Engineer: The target is a histone acetyltransferase from Pseudomonadota, possibly just one domain of it: MASALADLFTLAVQHIDDAFYSTAEKAAWAPQPPDYERWQQRLAGKRPWVAVCQEMPIGFIELDDDGHIDCAYVHPDWQRCGVMTALYRGLEVAAAERGVSRLYVEASEVAKPFFARQGFTLLGKNHVQRGEHILVNYLMENYLLEKAC

The starting minibinder is: MKWQKAKNVKEYLKNYQPILNAIIEPGKRISYIAILQNKEGKFKPLLLTEEQFEEVLKEFKEAGGKLVKIFRL

Predicted starting complex, target first:
């Protein structure tokens, strides 16, 4: 599972239109080959929501105990099919049942519109060093309503 | 597709670390998350398009299962 998710992440990043991030920026964000050992170690402490079709992962999302959404990626062939909406909805339901009231994320340019549609509010820009590149993402948050079931 | 044990649907959703199963082609839109329970009392989430919803639930009900929760996306 860890290697399949590492490959999915890499494929999704590489698919991003160069108008948003250059080829060099995407390579810095998702180095090839993936560090599969690091992915295995990382996922041992996290249990992502994974969407599969015929046992192939087509998307995943991660939630930390404090409400941090760490990864949110969809296989390019299944983008704009509602996969991330389904993953996020599952995450939101579980967060509410666990008593997590605030979700937050550092959204890419591509992910920002998705989280805005889920009701996330923009808090500000964030600059992340990746090798010799500085990538921009957006800190966003969403407070879950207590009476929402 | 894996069926998972839980004491009830509330506990299932609280500990929801699901592999969400989809029977879709690229280009089709997922409209529902359906939480199913089989006749052994185990749970599974399924992603369904609008077109699949009625037929899949009918086939599952005929096999002795039930829909225990639905989320429209």
């Amino acid at each position: 599972m860890a290697s399949a998710l590492a490959d999915l992440f890499t494929l999704a990043v590489q698919h991003i239109d160069d108008a948003f991030y250059s080829t060099a920026e995407k390579a810095a964000w998702a180095p090839q080959p993936p560090d599969y050992e690091r992915w295995q170690q990382r996922l041992a402490g996290k249990r992502p929501w994974v969407a599969v079709c015929q046992e192939m992962p087509i998307g995943f999302i991660e939630l930390d105990d404090d409400g941090h959404i760490d990864c949110a990626y969809v296989h390019p062939d299944w983008q704009r099919c509602g996969v991330m909406t389904a993953l996020y909805r599952g995450l939101e339901v579980a967060a509410a049942e666990r008593g997590v009231s605030r979700l937050y994320v550092e959204a890419s340019e591509v992910a920002k519109p998705f989280f805005a549609r889920q009701g996330f509010t923009l808090l500000g820009k964030n600059h992340v060093q990746r090798g010799e590149h500085i990538l921009v993402n957006y800190l966003m948050e969403n407070y879950l309503l207590e009476k929402a079931c | 597709m894996k069926w998972q044990k839980a004491k009830n649907v509330k506990e299932y959703l609280k500990n929801y670390q699901p592999i969400l199963n989809a029977i879709i082609e690229p280009g089709k839109r997922i409209s529902y998350i359906a939480i199913l329970q089989n006749k052994e009392g185990k749970f599974k989430p399924l992603l369904l398009t609008e077109e699949q919803f009625e037929e899949v639930l009918k086939e599952f009900k005929e096999a002795g299962g039930k829909l225990v929760k639905i989320f429209r996306l």

Analyst: Every structure and effect here comes from comparing computed predictions, and none is measured.

Engineer: With K69F, would the binder hold the target more firmly?

Analyst: No, far less firmly, by prediction. Binder K69, in the fourth strand, has no steady target contact. With phenylalanine there, the binder can't be placed reliably, so contacts offer no explanation. We keep the starting design.

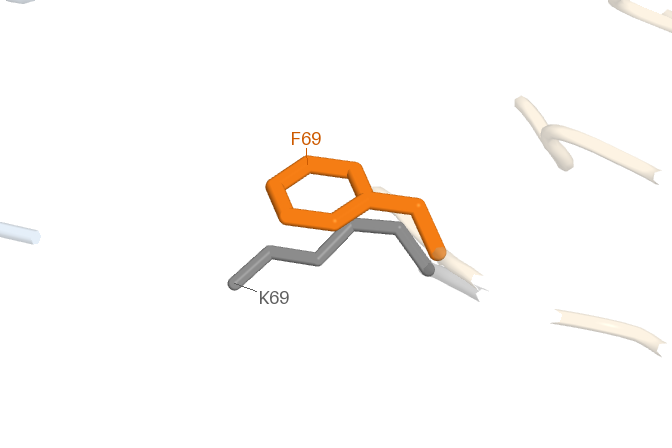
K69F overlaid on the earlier pose, with no target residue near enough to draw; close-ups show old side chains in gray, new ones in orange and target residues in blue. In every panel, a dashed line is a polar contact in that particular model; the discussion ignores those that don't recur across predictions.

Engineer: Suppose I say L20F would impair recognition of the target. True?

Analyst: Not true; predicted recognition improves. Binder L20, in the first strand, makes backbone hydrogen bonds with target V50 and V52 and rests against A51 and L87. Phenylalanine keeps all that and reaches target W49 and G90 too. Its ring probably fills the hydrophobic space between the target's strand and helix better, where glycine leaves room. This becomes the working design.

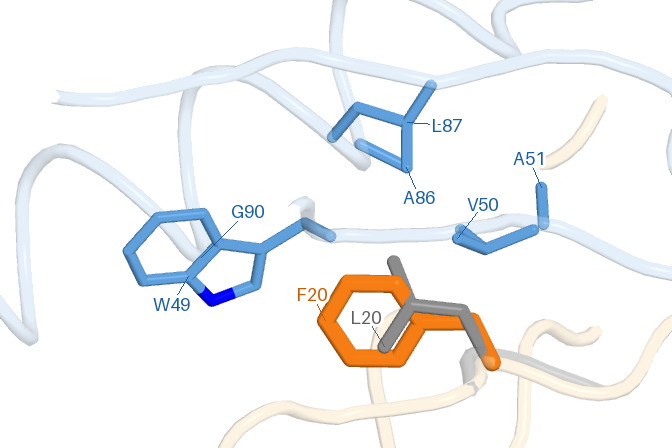
L20F with target W49, V50, A51, A86, L87 and G90.

Engineer: What's the verdict on K69F in this new background?

Analyst: Unfavourable, with much weaker predicted binding. Again a lysine with no lasting target contact is replaced, and the model finds no trustworthy arrangement of the complex. We leave it out.

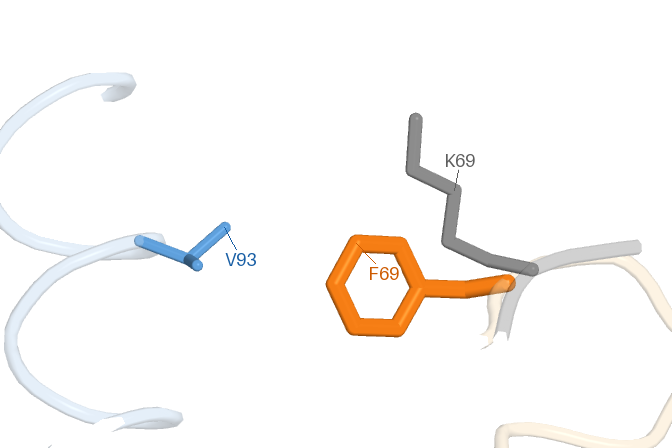
K69F with target V93.

Engineer: Should I expect Q17N to boost binding?

Analyst: Yes, a boost is predicted. Binder Q17, in the loop before the first strand, touches target R47 and P48 and hydrogen-bonds to the P48 backbone. Asparagine bonds instead to the R47 backbone and to R98, lying against R47 and W49. The shorter amide seems better placed to bridge these groups, although binder P18 loses contact with W49. Q17N joins the working design.

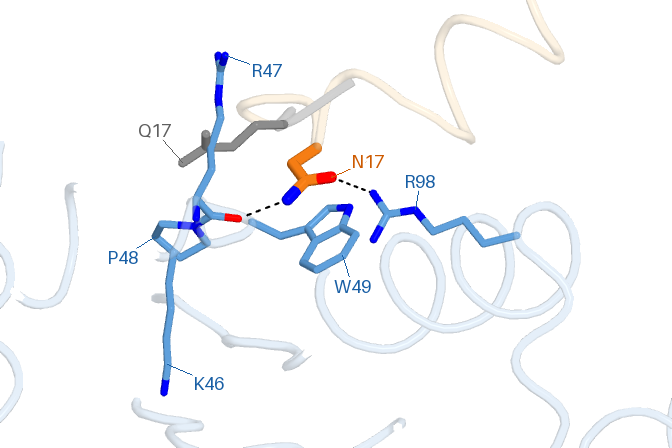
Q17N with target K46, R47, P48, W49 and R98.

Engineer: Would N17W/P26L/I30L give a firmer hold?

Analyst: No, the modelled hold is far weaker, with no dependable placement. All three binder loop residues have contacts to lose: N17 has its hydrogen bonds, P26 sits against target W78, and I30 pairs its backbone with target C81 while touching G82 and V83. Tryptophan is probably a poor substitute for a small amide, but the blame can't be divided. None is kept.

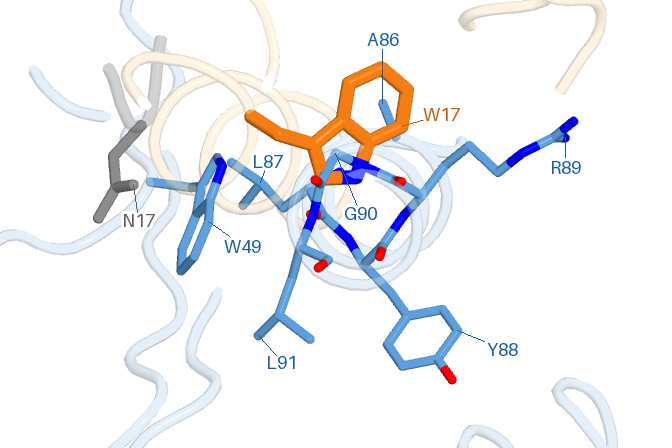
N17W overlaid on the earlier pose, with target W49 and the stretch from A86 to L91.

Engineer: N21K/I23D/F71I would impair recognition. True or false?

Analyst: False; recognition is predicted to improve. Binder position 21 only grazes target V52 with either residue. In the following loop, I23 has no steady partner, whereas aspartate hydrogen-bonds to the target's Q54 backbone. In the fourth strand, I71 keeps the phenylalanine's contact with target V93 but gives up R89.

Elsewhere, the backbones of binder L13 and Y16 gain bonds to target R98, and N17 gains one to W49, while L13 and K14 lose some packing. The added hydrogen bonds may explain the gain, but no single change can take credit. All three enter the working design.

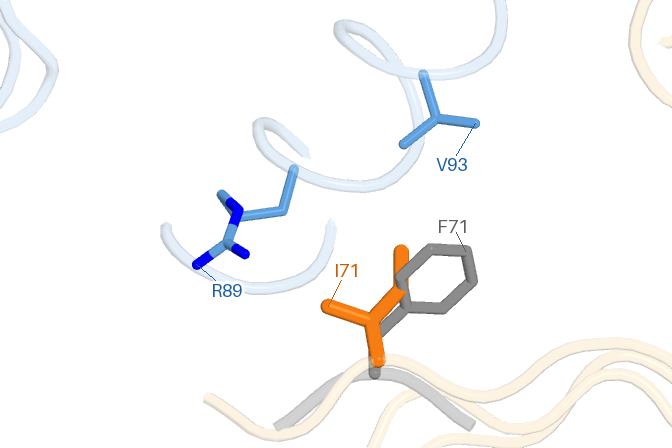
F71I with target R89 and V93.

Engineer: How does K42E/K61E/K69F fare?

Analyst: Unfavourably, with weaker predicted binding. Binder positions 42, in the third strand, and 61, in the second helix, have no stable target contact with either charge. F69 settles against target V93, which lysine only brushes, and binder I71 picks up target R89. Those added contacts don't explain a decline. The set is dropped.

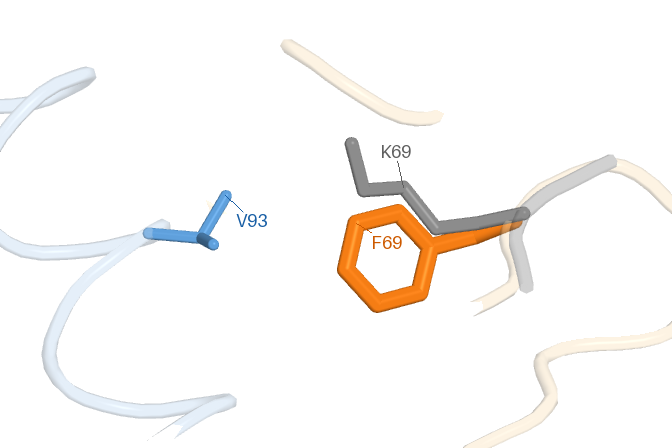
K69F with target V93.

Engineer: Should I expect a boost from K69F alone now?

Analyst: No, expect essentially no change. Binder F69 again leans on target V93, without a predicted benefit. Its earlier large losses evidently depend on the background. This also points to the charge reversals, singly or together, for the previous round's decline. We keep K69.

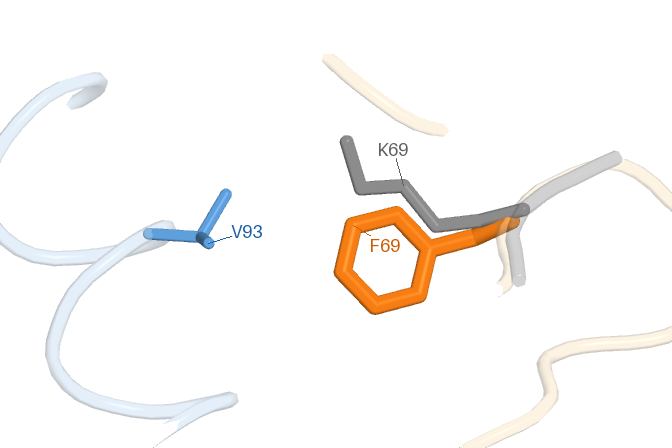
K69F beside target V93.

Engineer: With N15K, would the binder grip more firmly?

Analyst: No, about as firmly as before in the prediction. Neither residue at this position in the binder's first helix engages the target steadily. Neighbouring K14 gains contact with target E97, to no evident advantage. The working design stays as it is.

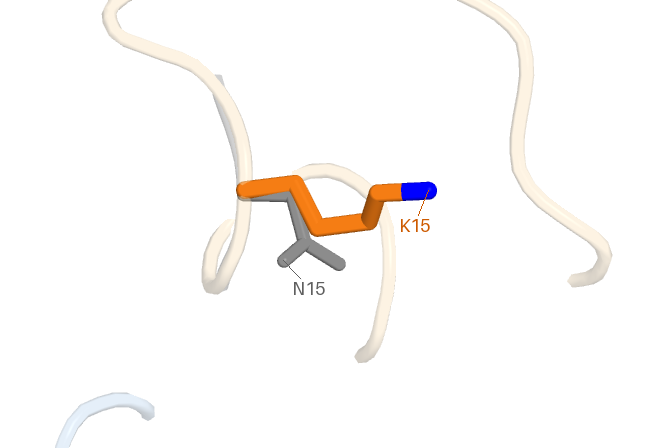
N15K, with no target residue close enough to draw.

Engineer: Is it true that K21T would impair recognition?

Analyst: True, predicted recognition suffers. Lysine and threonine both just skim target V52 from the binder's first strand. However, binder N17 loses its hydrogen bond to target W49, and F20 loses its contact with that same residue. The effect may be indirect, through how the strand sits. K21 stays.

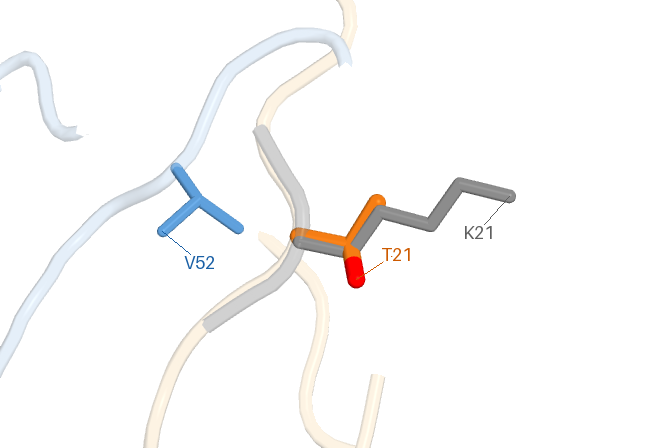
K21T with target V52.

Engineer: What's the verdict on N17V/F20L/G27D?

Analyst: Strongly unfavourable for predicted binding. Binder V17 still touches target W49, but its side chain can't replace asparagine's hydrogen bonds to R47, W49 and R98. Binder L20 keeps the backbone pairing yet loses the ring's contacts with target W49 and L87. In the binder's loop, D27 lacks even glycine's faint contact with target C81.

Binder L13 and Y16 also let go of target R98. Undoing positions that earlier paid off plausibly matters, though these changes aren't separated. We discard them.

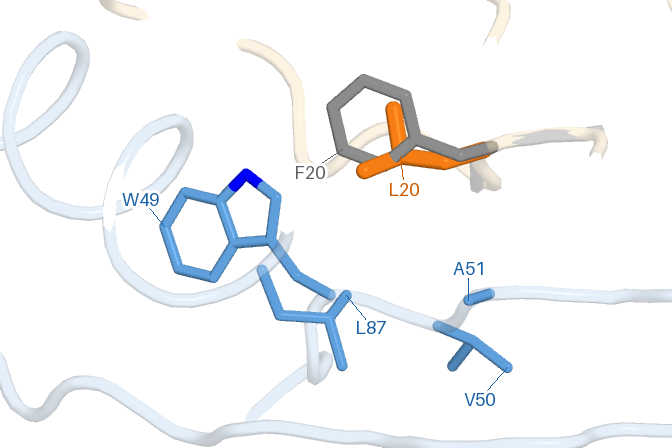
F20L with target W49, V50, A51 and L87.

Engineer: Is K14S/N15S/L47I likely to boost binding?

Analyst: No, expect a steep decline. In the binder's first helix, K14 bonds through its backbone to target R98, while serine merely brushes E97 and R98. Position 15 remains uninvolved, and binder position 47, in the third strand, touches target A86 with either side chain. Serine favours helices less than lysine, so the helix end may shift, but that is an inference from a combined change. None is adopted.

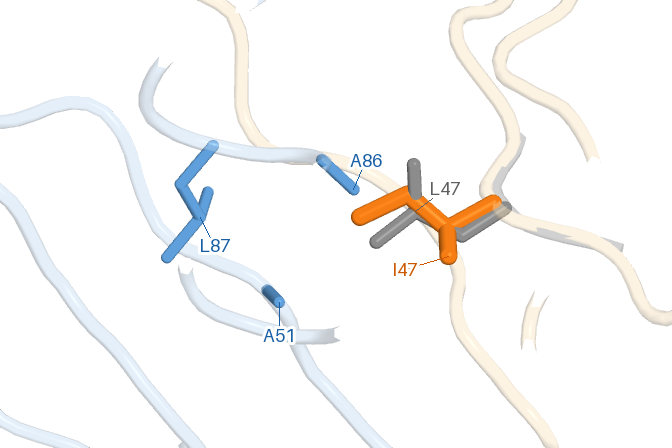
L47I with target A51, A86 and L87.

Engineer: Would F20L/I33V/L73K tighten the binder's hold?

Analyst: No, the computed hold is much looser. Binder L20 keeps its backbone pairing and target W49 but loses L87. Binder I33, in the second strand, and the terminal L73 both lie against target A86 and R89. Valine reaches only A86, and lysine moves to target T85. Binder D23 and L47 lose their contacts too. Thinner hydrophobic cover on the target helix is a plausible shared cause, and lysine may be unwelcome near arginine. The working design is unchanged.

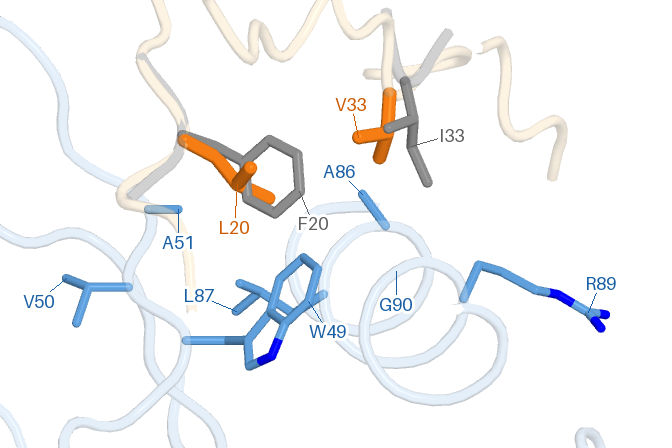
F20L and I33V with target W49, V50, A51, A86, L87, R89 and G90.

Engineer: I claim K44G would impair recognition. True?

Analyst: True, according to the prediction. Binder position 44 has no steady target contact before or after, yet hydrogen bonds disappear between binder L13 and target R98, binder N17 and target W49, and binder D23 and target Q54. Glycine may loosen the third strand and with it the fold that presents those residues. We retain K44.

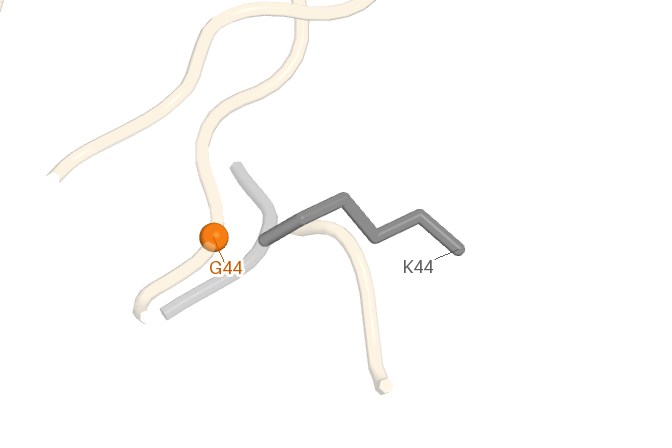
K44G, with no target residue within drawing range.

Engineer: What do you make of N17R/P26Y/L47V?

Analyst: It's very unfavourable for predicted binding, and the complex has no reliable arrangement. Arginine at binder position 17 would bring bulk and positive charge near target R47 and R98. Tyrosine replaces a rigid proline that rests on target D77 and W78, and valine shortens the side chain facing target A86. Any of these could contribute, and all are rejected.

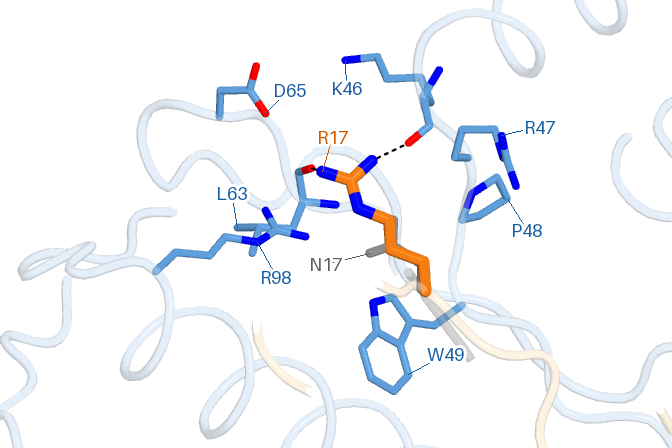
N17R with target K46, R47, P48, W49, L63, D65 and R98.

Engineer: Should I expect N17V/P18E/P26N to help binding?

Analyst: No, expect a large drop, again without a credible placement. The binder gives up the N17 amide and the prolines on either side of its first strand. P18 normally lies against target W49 and bonds through its backbone to V50, while P26 meets target D77 and W78. Losing proline's rigidity could hurt, but neither substitution is seen alone. We keep the working design.

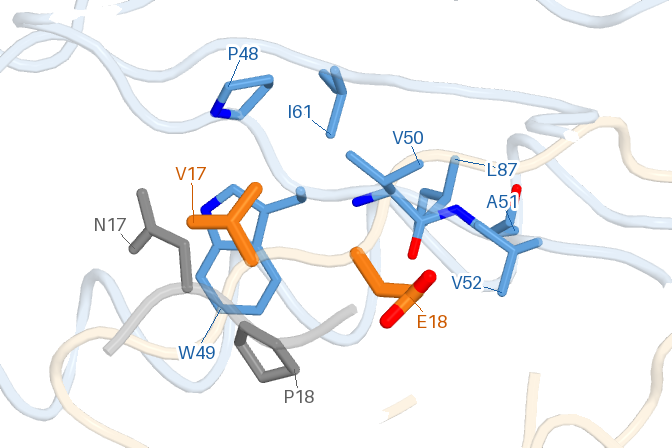
N17V and P18E overlaid on the earlier pose, with target P48, W49, V50, A51, V52, I61 and L87.

Engineer: With N15K/K61E/I70K, would the binder hold on more firmly?

Analyst: Yes, more firmly in the model. None of these binder positions, in the first helix, second helix and fourth strand, contacts the target steadily before or after. Binder M1 gains target V52 and K14 gains E97, while F20 loses W49. The contacts don't clearly explain the gain, and N15K alone was neutral. All three go into the working design.

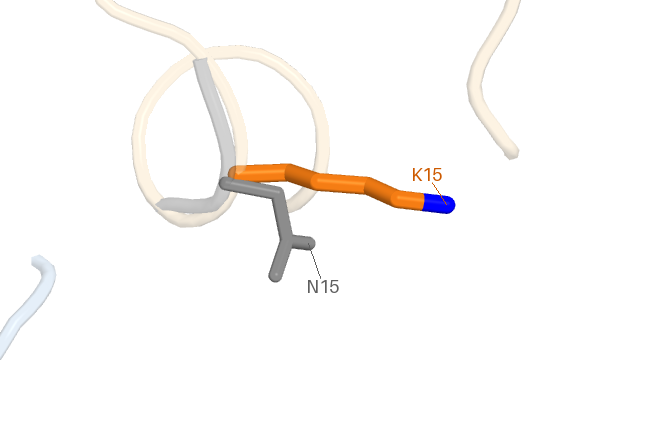
N15K, with no target residue near enough to show.

Engineer: F20M would impair recognition. True?

Analyst: True, and the predicted loss is large. Methionine at binder position 20 keeps the backbone bonds to target V50 and V52 and the contact with L87, and even touches W49. But binder I19 loses target V50, and D23 loses its bond to target Q54. A rigid ring may seat this strand better than a flexible chain, which would fit leucine's poorer showing too. F20 stays.

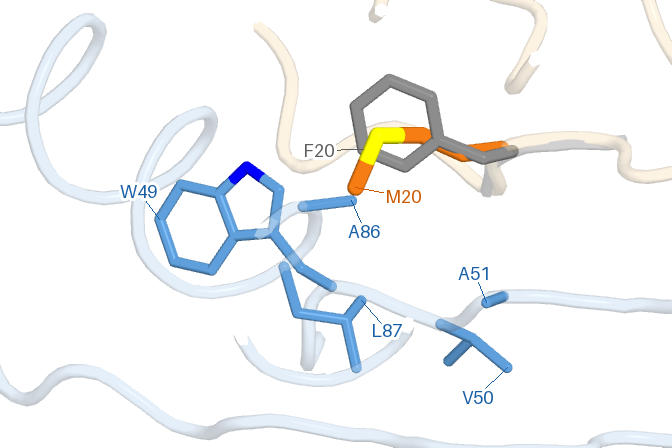
F20M with target W49, V50, A51, A86 and L87.

Engineer: Which design comes out best overall?

Analyst: The one carrying N15K/Q17N/L20F/N21K/I23D/K61E/I70K/F71I. Its interface is confidently modelled, and its predicted binding is far better than at the start: MKWQKAKNVKEYLKKYNPIFKADIEPGKRISYIAILQNKEGKFKPLLLTEEQFEEVLKEFEEAGGKLVKKIRL

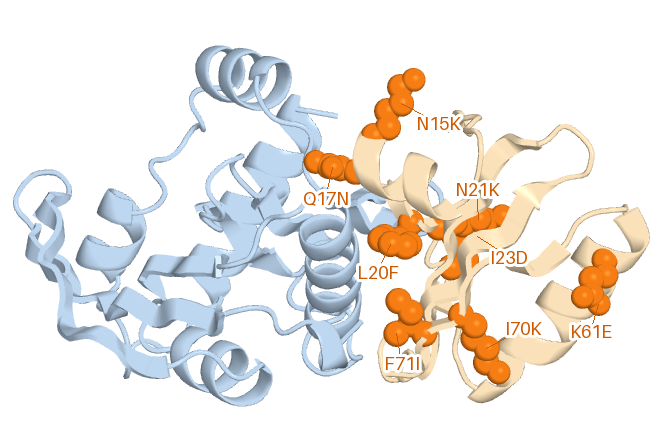
The final complex, with the target in pale blue, the binder in pale orange and side chains that differ from the start as orange spheres.

Engineer: So what does this target want from a binder?

Analyst: The predictions favour backbone pairing with target V50 and V52, supplied by binder positions 18, 20 and 22. The clearest side-chain preferences are phenylalanine at 20, against target L87, and a short amide at 17, bonding to target R47 and R98. The end of the binder's first helix also offers backbone bonds to R98.

With less direct evidence, they favour aspartate at binder 23 near the target's Q54 backbone, proline at 26 against target D77 and W78, and hydrophobic residues at 30, 33, 47 and 73 covering target V83, A86 and R89. Binder R29 and I30 add hydrogen bonds to the backbone of target R80 and C81.

They argue against leucine or methionine at binder 20, threonine at 21 and glycine at 44. Bulky or hydrophobic replacements at 17 and removal of the prolines also look risky, though they appear only in combinations. An extra contact is not enough by itself: phenylalanine at binder 69 can reach target V93, yet never improves predicted binding.